The target was the N-terminal domain of a Sam37/metaxin-type protein from Sauria, a family associated with the transport machinery of the mitochondrial outer membrane. The binder was a nanobody (VHH) of 122 residues, directed at a largely helical site.

Target sequence: MAAPMELYCWAGGWGLPTVDPDCLTVLTYARFTGAPLKVHKITNPWRSPSGSLPALKTSDGVISDTQEIITHFRKQQFNADYDLSALQGADTLAFLSLVHRKLLPMLIHTFWVDAKNYVEHTRKWYAEAIPFPLNFFLPSRMQKRQLERLQTVCGENWQDDEEQLEKQLYRDGCECLTLLSQRLRLQSFSRPI

Starting nanobody: QVQLQESGGGLVQAGGSLRLSCAASGNFSSDYFMGWYRQAPGKEREFVAGIFNNGITNYADSVKGRFTISRDNAKNTVYLQMNSLKPEDTAVYYCAVLQGDDDNPYGYEYYWGQGTQVTVSS

Modelled complex:
């Protein structure tokens, strides 16, 4: 009998089961699938089998990329999309692309780039949660990585003017949330959490 | 890739002083932390004092006001001045470097010296 998969993710905070959006994505997907999964919510990335978070430990190894983790669940027949029609599947892919291009950049900016939010909220949480002396280094390295990620996702739409970039990201993110809200109203009772 | 050699340990009377040195060789990354840990018999290794690459120092509560860490950047050497020594300070003192890997945001590793014995008699 194969051992259950083990998911390692950042601990919860701010009213969320995990503070990290990638960890939240994987944890939420896994919950919808009903997969037999042991979840480790941690604050020391050295306790992760890959040294990063999220990480999925399987019988075949460790997967640290968010999309690869979800792909692994789907290959193990833990597919949250299993009952969707071809049209619903195409809609799902379109909404996933929208979330990745429009919502995720706003989240990165809000938590990691906005100077007040980063210093008073995000850095504070990670510096208090991560053990000494890593907590001196890791928040700023995570911020640098998140800024690089934001630049990559924005691509040619990147704006050097911080005020204009912020307006663009929040406008796009609010539009994304509005579209998702409208979609949920039309599809009432689609998927309980 | 980083090698550490401690010196300066020994036997001293309570209330006395010792100065530990840690000479480091090899290549340091841009982010590093150098410091001292100690391990008494039957106990886990514990942090004593450290200094970050930007010069910020940190001390365990048990040694604040008695121990001072400093660094000579020209010699890549870290010193621990230990004053007002107590029998409870008796331990093997290890020099350590924690440094990062620029390609992995979580890739930090400790490098350890072999340790130097400090014994404080009452």
């Amino acid at each position: 009998m194969a051992a259950p998969m083990e998911l390692y993710c950042w601990a919860g905070g701010w009213g969320l089961p995990t503070v990290d959006p990638d960890c939240l994505t994987v944890l939420t997907y896994a919950r919808f699938t009903g997969a037999p999964l042991k979840v480790h919510k941690i604050t020391n990335p050295w306790r992760s089998p890959s040294g990063s978070l999220p990480a999925l430990k399987t019988s075949d190894g460790v997967i640290s990329d968010t999309q690869e983790i979800i792909t692994h669940f789907r290959k193990q027949q833990f597919n949250a999309d299993y009952d969707l029609s071809a049209l619903q599947g195409a809609d799902t892919l379109a909404f996933l692309s929208l979330v990745h291009r429009k919502l995720l950049p706003m989240l990165i900016h809000t938590f990691w780039v906005d100077a007040k939010n980063y210093v008073e909220h995000t850095r504070k949480w990670y510096a208090e949660a991560i053990p000494f002396p890593l907590n001196f280094f890791l928040p700023s390295r995570m911020q640098k990585r998140q800024l690089e990620r934001l630049q990559t996702v924005c691509g040619e739409n990147w704006q050097d003017d911080e005020e204009q970039l912020e307006k663009q990201l929040y406008r796009d993110g609010c539009e994304c949330l509005t579209l998702l809200s409208q979609r949920l109203r039309l599809q009432s009772f689609s998927r309980p959490i | 890739q980083v090698q550490l050699q401690e010196s300066g340990g020994g036997l001293v009377q309570a209330g006395g002083s010792l100065r530990l040195s840690c000479a480091a060789s090899g290549n340091f990354s841009s982010d590093y932390f150098m410091g001292w840990y100690r391990q008494a018999p039957g106990k886990e290794r514990e942090f004593v004092a450290g200094i970050f690459n930007n010069g910020i120092t940190n001390y365990a509560d048990s040694v604040k006001g008695r121990f001072t860490i400093s660094r000579d950047n020209a010699k890549n050497t870290v010193y621990l001045q230990m004053n007002s020594l107590k029998p409870e300070d008796t331990a093997v003192y290890y020099c350590a470097v924690l440094q990062g890997d620029d390609d992995n945001p979580y890739g930090y590793e400790y490098y350890w010296g072999q340790g130097t014995q400090v014994t404080v008699s009452s």

Residues were numbered sequentially along each chain, without an antibody numbering scheme. The site on the target comprised the helical residues Pro45, Trp46, Pro133, Leu134, Phe136, Phe137, Leu138, Arg141, Met142 and Arg145, the strand residue Trp10, and the loop residues Gly51, Ser52, Leu53 and Phe132. All structures and rankings were computed predictions of binding, not experimental measurements. Every mutation was made in the nanobody, and each mutant was compared with the parent, the best design up to that point.

Mutant 1 carried p.Asn53Trp in CDR2, where the asparagine only grazed target Phe137. It ranked lower than the parent. No reliable pose was obtained, so the contacts offered no explanation, although a bulky indole may have been hard to accommodate at this edge of the interface.

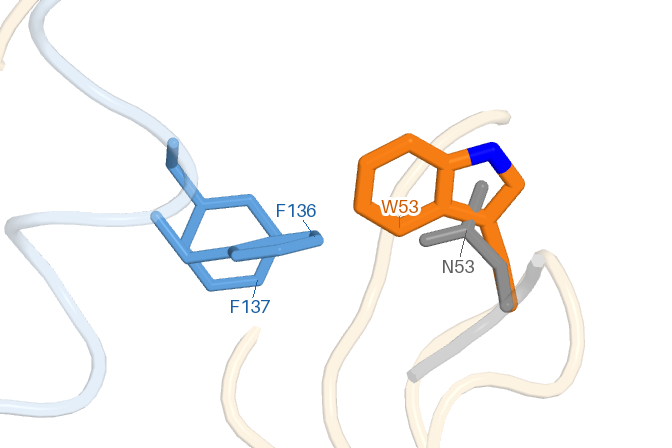
Close-up of p.Asn53Trp near target Phe136 and Phe137, with the old side chain in gray, the new one in orange and target residues in blue. Only one of the repeated predictions is pictured each time, with dashes for its possible hydrogen bonds; the text counts only contacts that most of the models share.

Mutant 2 combined p.Asn53Trp with p.Asp31Glu in CDR1. The original residues both lay by target Phe137, Asp31 resting against it and Asn53 barely reaching it. This pair also ranked lower. Glu31 formed a salt bridge with target Arg141, and Trp53 and nanobody Leu98 both packed against Phe137, but nanobody Tyr108 lost its backbone hydrogen bond to target Trp46. Because Trp53 had been unfavorable alone, it was the likelier cause, perhaps by shifting how the nanobody sat on the site.

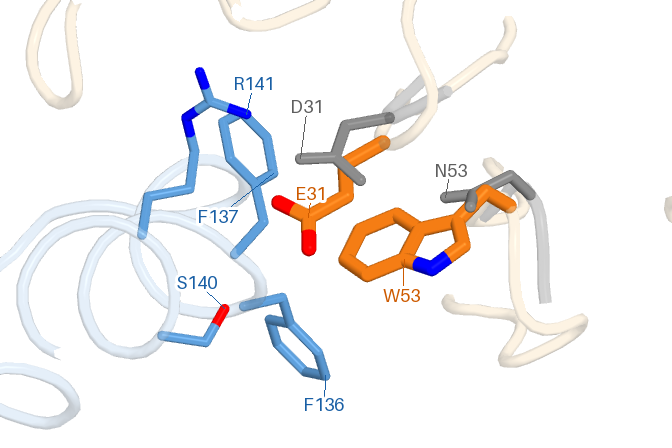
Close-up of p.Asp31Glu and p.Asn53Trp with target Phe136, Phe137, Ser140 and Arg141.

In mutant 3, p.Phe52Asp replaced a CDR2 ring that nestled among target Phe132, Pro133, Phe136 and Phe137. The mutant ranked far lower and could not be placed on the target with confidence. The change probably removed much of the nonpolar packing at this aromatic patch, while introducing a carboxylate with no positive partner there.

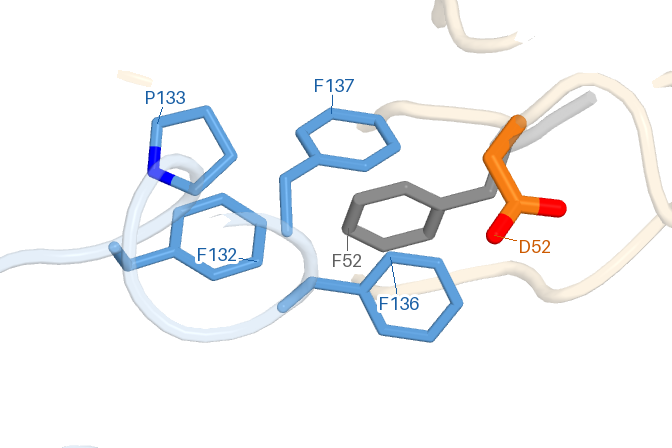
Close-up of p.Phe52Asp, with the mutant laid onto the parent's pose, beside target Phe132, Pro133, Phe136 and Phe137.

Mutant 4 altered CDR3 with p.Asn104Asp and p.Tyr108His. Asn104 had made a backbone hydrogen bond to target Arg141. Tyr108 had lain against target Leu134, Phe137, Leu138 and Arg141, with a hydrogen bond to Arg141 and a backbone hydrogen bond to Trp46. The result ranked far below the parent, and its pose was uncertain. A smaller, more polar imidazole plausibly filled the hydrophobic space at position 108 poorly, but an effect of Asp104 could not be excluded.

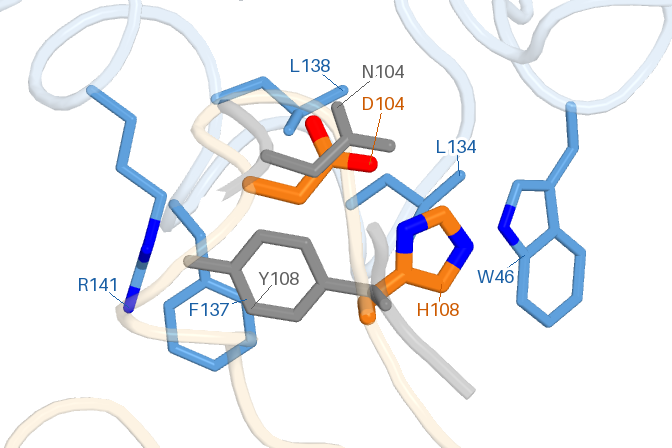
Close-up of p.Tyr108His and p.Asn104Asp with target Trp46, Leu134, Phe137, Leu138 and Arg141.

Mutant 5 paired p.Tyr32Asn in CDR1 with p.Leu98Val in CDR3. Tyr32 had only brushed target Phe137, whereas Leu98 had packed against target Trp46 and Pro133. It too ranked far lower, with no dependable pose. Valine may have been too short to reach those residues, or Tyr32 may have supported the nanobody's own loops. Neither mutation was tested alone.

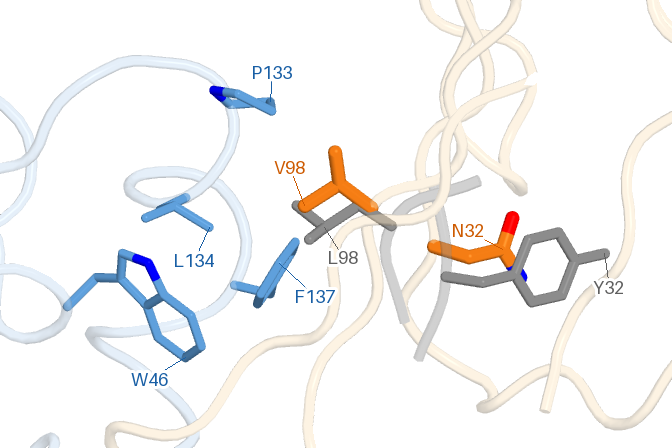
Close-up of p.Leu98Val and p.Tyr32Asn with target Trp46, Pro133, Leu134 and Phe137.

Mutant 6 carried p.Asp31Glu by itself, lengthening the acidic side chain that rested on target Phe137. Its rank was essentially unchanged, and the starting design remained the parent. Glu31 kept the Phe137 contact and added a salt bridge to target Arg141. An exposed ion pair often gains little once the cost of displacing water is paid, which may have applied here. The result also supported Trp53 as the liability in mutant 2.

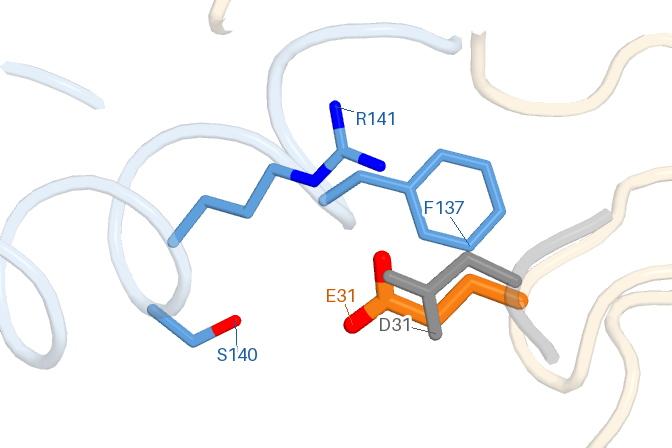
Close-up of p.Asp31Glu with target Phe137, Ser140 and Arg141.

In mutant 7, p.Tyr106Asn removed a CDR3 ring that spanned target Trp10, Pro45, Gly51, Ser52, Leu138 and Met142. A lower rank followed. Asn106 retained only a glancing contact with Gly51 and Ser52, suggesting that a short, neutral side chain gave up the packing of tyrosine and supplied nothing in exchange.

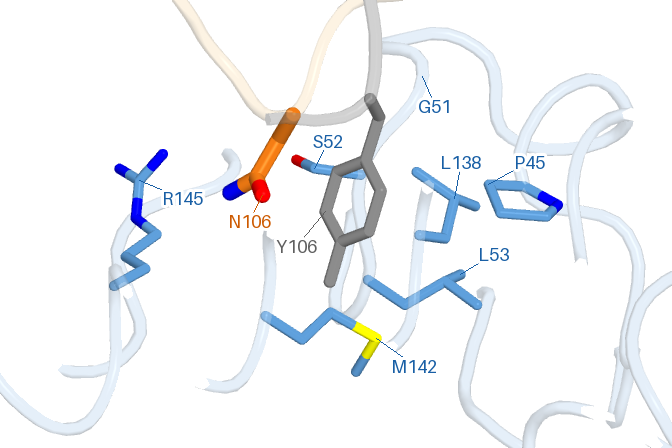
Close-up of p.Tyr106Asn with target Pro45, Gly51, Ser52, Leu53, Leu138, Met142 and Arg145.

Mutant 8 introduced p.Tyr110Trp at a CDR3 position that leaned on target Trp46 and Pro133. It ranked higher and became the parent. Trp110 touched the same residues, while nanobody Tyr108 lost its contact with target Leu138. With no new partner to explain the gain, the likely reason was that the broader indole covered the tryptophan and proline rings more fully.

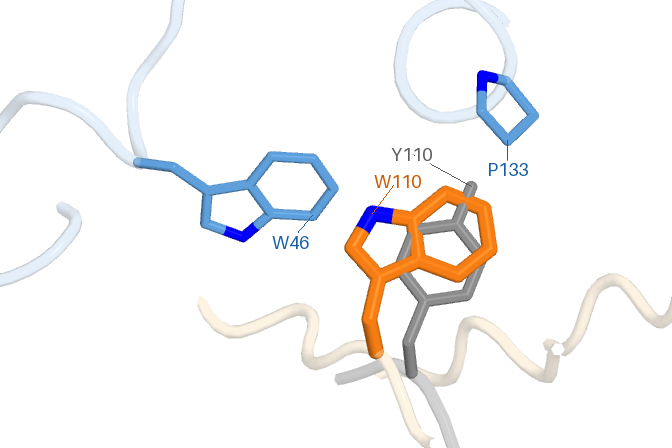
Close-up of p.Tyr110Trp with target Trp46 and Pro133.

Mutant 9 added p.Tyr106Asn and p.Tyr108Val to the Trp110 parent. In that parent, Tyr106 contacted target Gly51, Ser52, Leu138 and Met142, and Tyr108 contacted target Trp46, Leu134, Phe137 and Arg141, including a backbone hydrogen bond to Trp46. The double mutant ranked far lower, and no credible pose emerged. Asn106 alone had caused a smaller drop in the earlier background, so losing the ring at position 108 probably compounded the damage. Valine, though hydrophobic, offered much less surface.

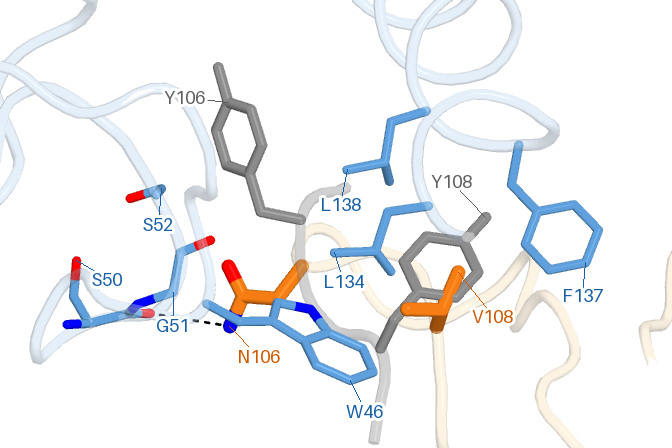
Close-up of p.Tyr106Asn and p.Tyr108Val with target Trp46, Gly51, Ser52, Leu134, Phe137 and Leu138.

Mutant 10 combined p.Asp31Phe in CDR1 with p.Pro105Glu in CDR3. Asp31 had touched target Phe137, and Pro105 had lain against target Arg141 and Arg145. This design ranked far beneath the parent and lacked a trustworthy pose. Placing an acid beside the arginines was therefore not enough in this combination. Phe31 may have crowded Phe137, or Glu105 may have disrupted nonpolar packing in an already acidic loop, but the two effects could not be separated.

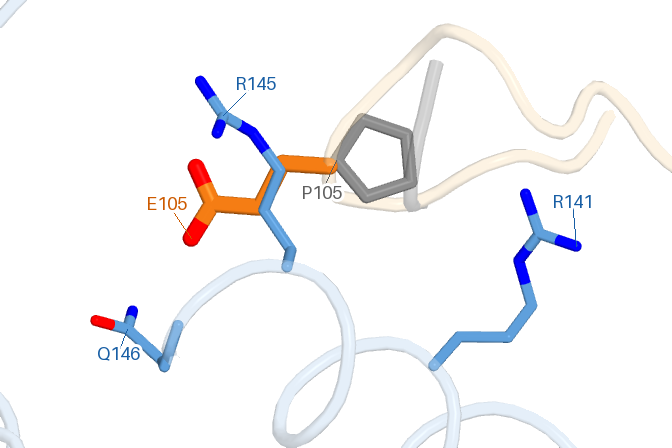
Close-up of p.Pro105Glu with target Arg141, Arg145 and Gln146.

Mutant 11 carried p.Asp102Tyr and p.Tyr106Asp, both in CDR3. Asp102 had formed a salt bridge with target Arg141, and Tyr106 had covered target Gly51, Ser52, Leu138 and Met142. The mutant ranked about level with the parent, which was retained. Tyr102 packed against target Arg141 and Lys144, while Asp106 stayed on Gly51 and Ser52 and formed a salt bridge with target Arg145. Elsewhere, nanobody Leu98 gained contact with target Leu134, Tyr108 exchanged its packing on Arg141 for Leu138, and Asp101 lost its backbone hydrogen bond to Arg141. Gains and losses appeared to cancel. Unlike asparagine, aspartate at position 106 may have offset the missing ring through its charge, although Tyr102 could equally have compensated.

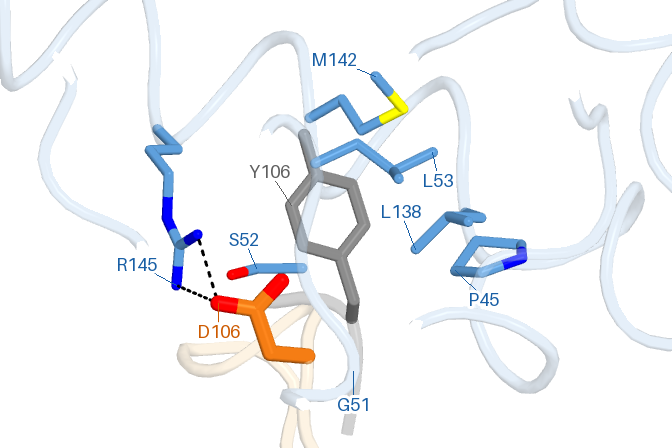
Close-up of p.Tyr106Asp with target Pro45, Gly51, Ser52, Leu53, Leu138, Met142 and Arg145.

In mutant 12, p.Pro105Ile replaced the CDR3 proline lying against target Arg141 and Arg145. The mutant ranked above the parent and succeeded it, carrying Trp110 and Ile105 forward. Ile105 preserved both arginine contacts, reached target Met142 and made a backbone hydrogen bond to Arg141. Its branched hydrocarbon probably suited the methionine and the aliphatic stems of the arginines, and removing the proline ring may have let the backbone adjust to form the new bond.

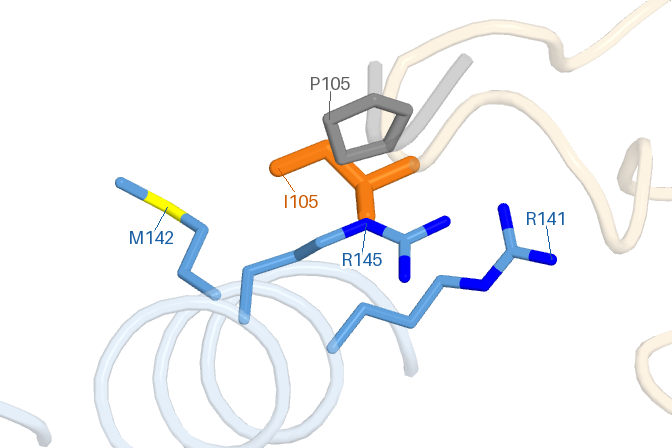
Close-up of p.Pro105Ile with target Arg141, Met142 and Arg145.

Mutant 13 carried p.Asp103Asn at a CDR3 position with no persistent target contact. The rank stayed much the same, and the mutation was not kept. Asn103 likewise made no stable contact, consistent with a solvent-facing side chain whose charge mattered little.

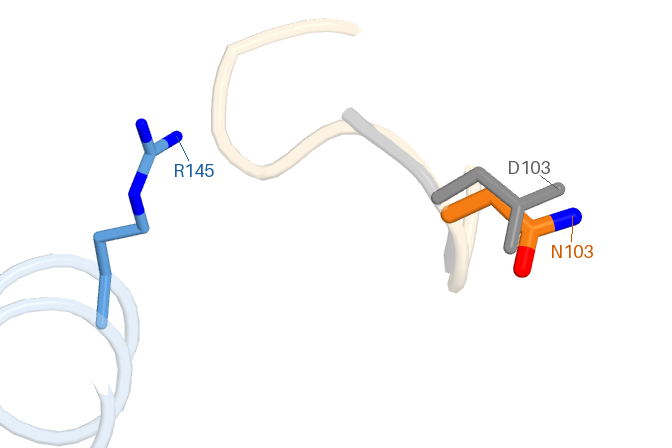
Close-up of p.Asp103Asn with target Arg145.

Mutant 14 introduced p.Phe52Ser, again replacing the CDR2 ring set among target Phe132, Pro133, Phe136 and Phe137. It ranked far lower, and its placement on the target was unresolved. Since neutral serine and charged aspartate both caused large drops, loss of the large hydrophobic ring was a better explanation than charge alone.

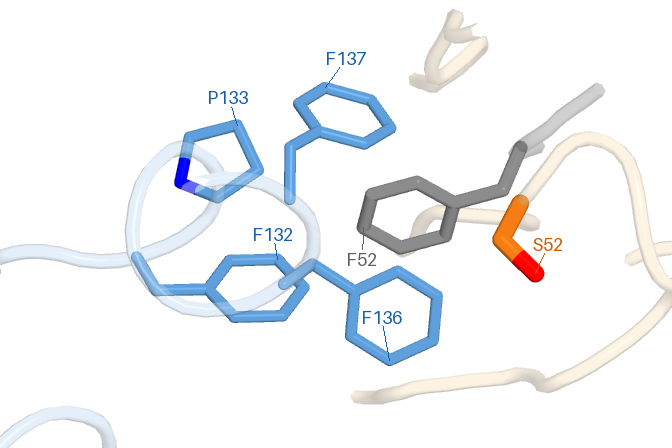
Close-up of p.Phe52Ser with target Phe132, Pro133, Phe136 and Phe137.

Mutant 15 joined p.Asn58His in CDR2 to p.Tyr108Phe in CDR3. Asn58 had touched target Phe132. Tyr108 had packed against target Leu134, Phe137 and Arg141, with a hydrogen bond to Arg141 and a backbone hydrogen bond to Trp46. The pair ranked higher, and both mutations were adopted. His58 remained on Phe132, while Phe108 packed against Trp46, Leu134, Phe137 and Arg141 without either hydrogen bond. The imidazole may have offered Phe132 a better surface, or phenylalanine may have suited its mostly nonpolar surroundings, but neither was tested alone. Set beside the histidine and valine mutants, this suggested that position 108 depended on a hydrophobic ring more than on the hydroxyl.

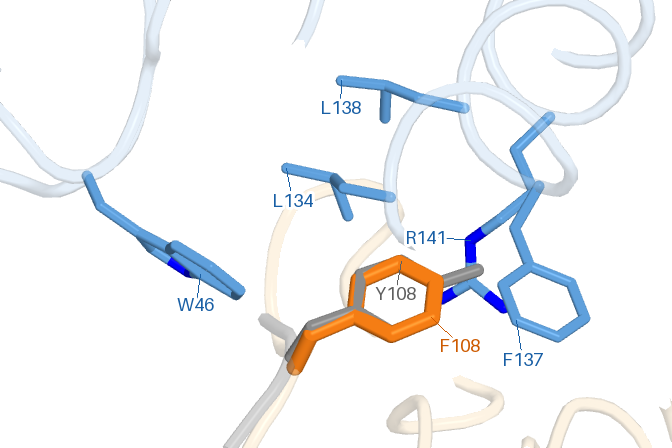
Close-up of p.Tyr108Phe with target Trp46, Leu134, Phe137, Leu138 and Arg141.

Mutant 15 was the best design overall, carrying p.Asn58His, p.Pro105Ile, p.Tyr108Phe and p.Tyr110Trp. It ranked far higher than the starting nanobody, and its interface was predicted with moderate confidence.

Final nanobody: QVQLQESGGGLVQAGGSLRLSCAASGNFSSDYFMGWYRQAPGKEREFVAGIFNNGITHYADSVKGRFTISRDNAKNTVYLQMNSLKPEDTAVYYCAVLQGDDDNIYGFEWYWGQGTQVTVSS

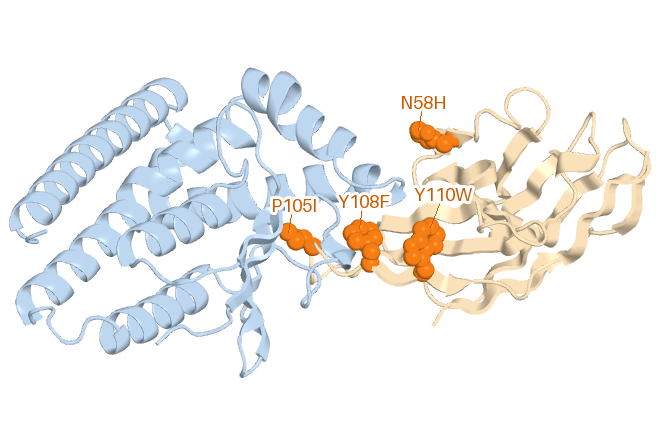
The whole final complex, with the target in pale blue, the nanobody in pale orange and the side chains that differ from the start as orange spheres.

Overall, the predictions favored broad hydrophobic coverage of this target. Its patch of Phe132, Pro133, Phe136 and Phe137 called for a large nonpolar ring at nanobody position 52, surrounded by Phe33, Phe47, Ile56 and His58. Target Trp46 and Pro133 were best served by tryptophan at position 110, alongside Leu98. Position 108 favored phenylalanine or tyrosine against target Leu134, Phe137 and Arg141. Isoleucine at position 105 suited target Arg141, Met142 and Arg145, with the backbone of nanobody residues 101, 104 and 105 hydrogen bonding to Arg141. Tyrosine at position 106 covered the target's Gly51–Ser52 loop, and aspartate was tolerated there in combination with Tyr102.

The predictions disfavored small polar residues at position 52, tryptophan at 53 and asparagine at 106. Mutants with histidine or valine at 108, valine at 98 with asparagine at 32, or phenylalanine at 31 with glutamate at 105 also fared poorly, though only as paired mutations. Adding a salt bridge at position 31 or removing the charge at 103 made little difference, so predicted binding was better served by keeping the central rings and extending nonpolar contact than by adjusting charge at the rim.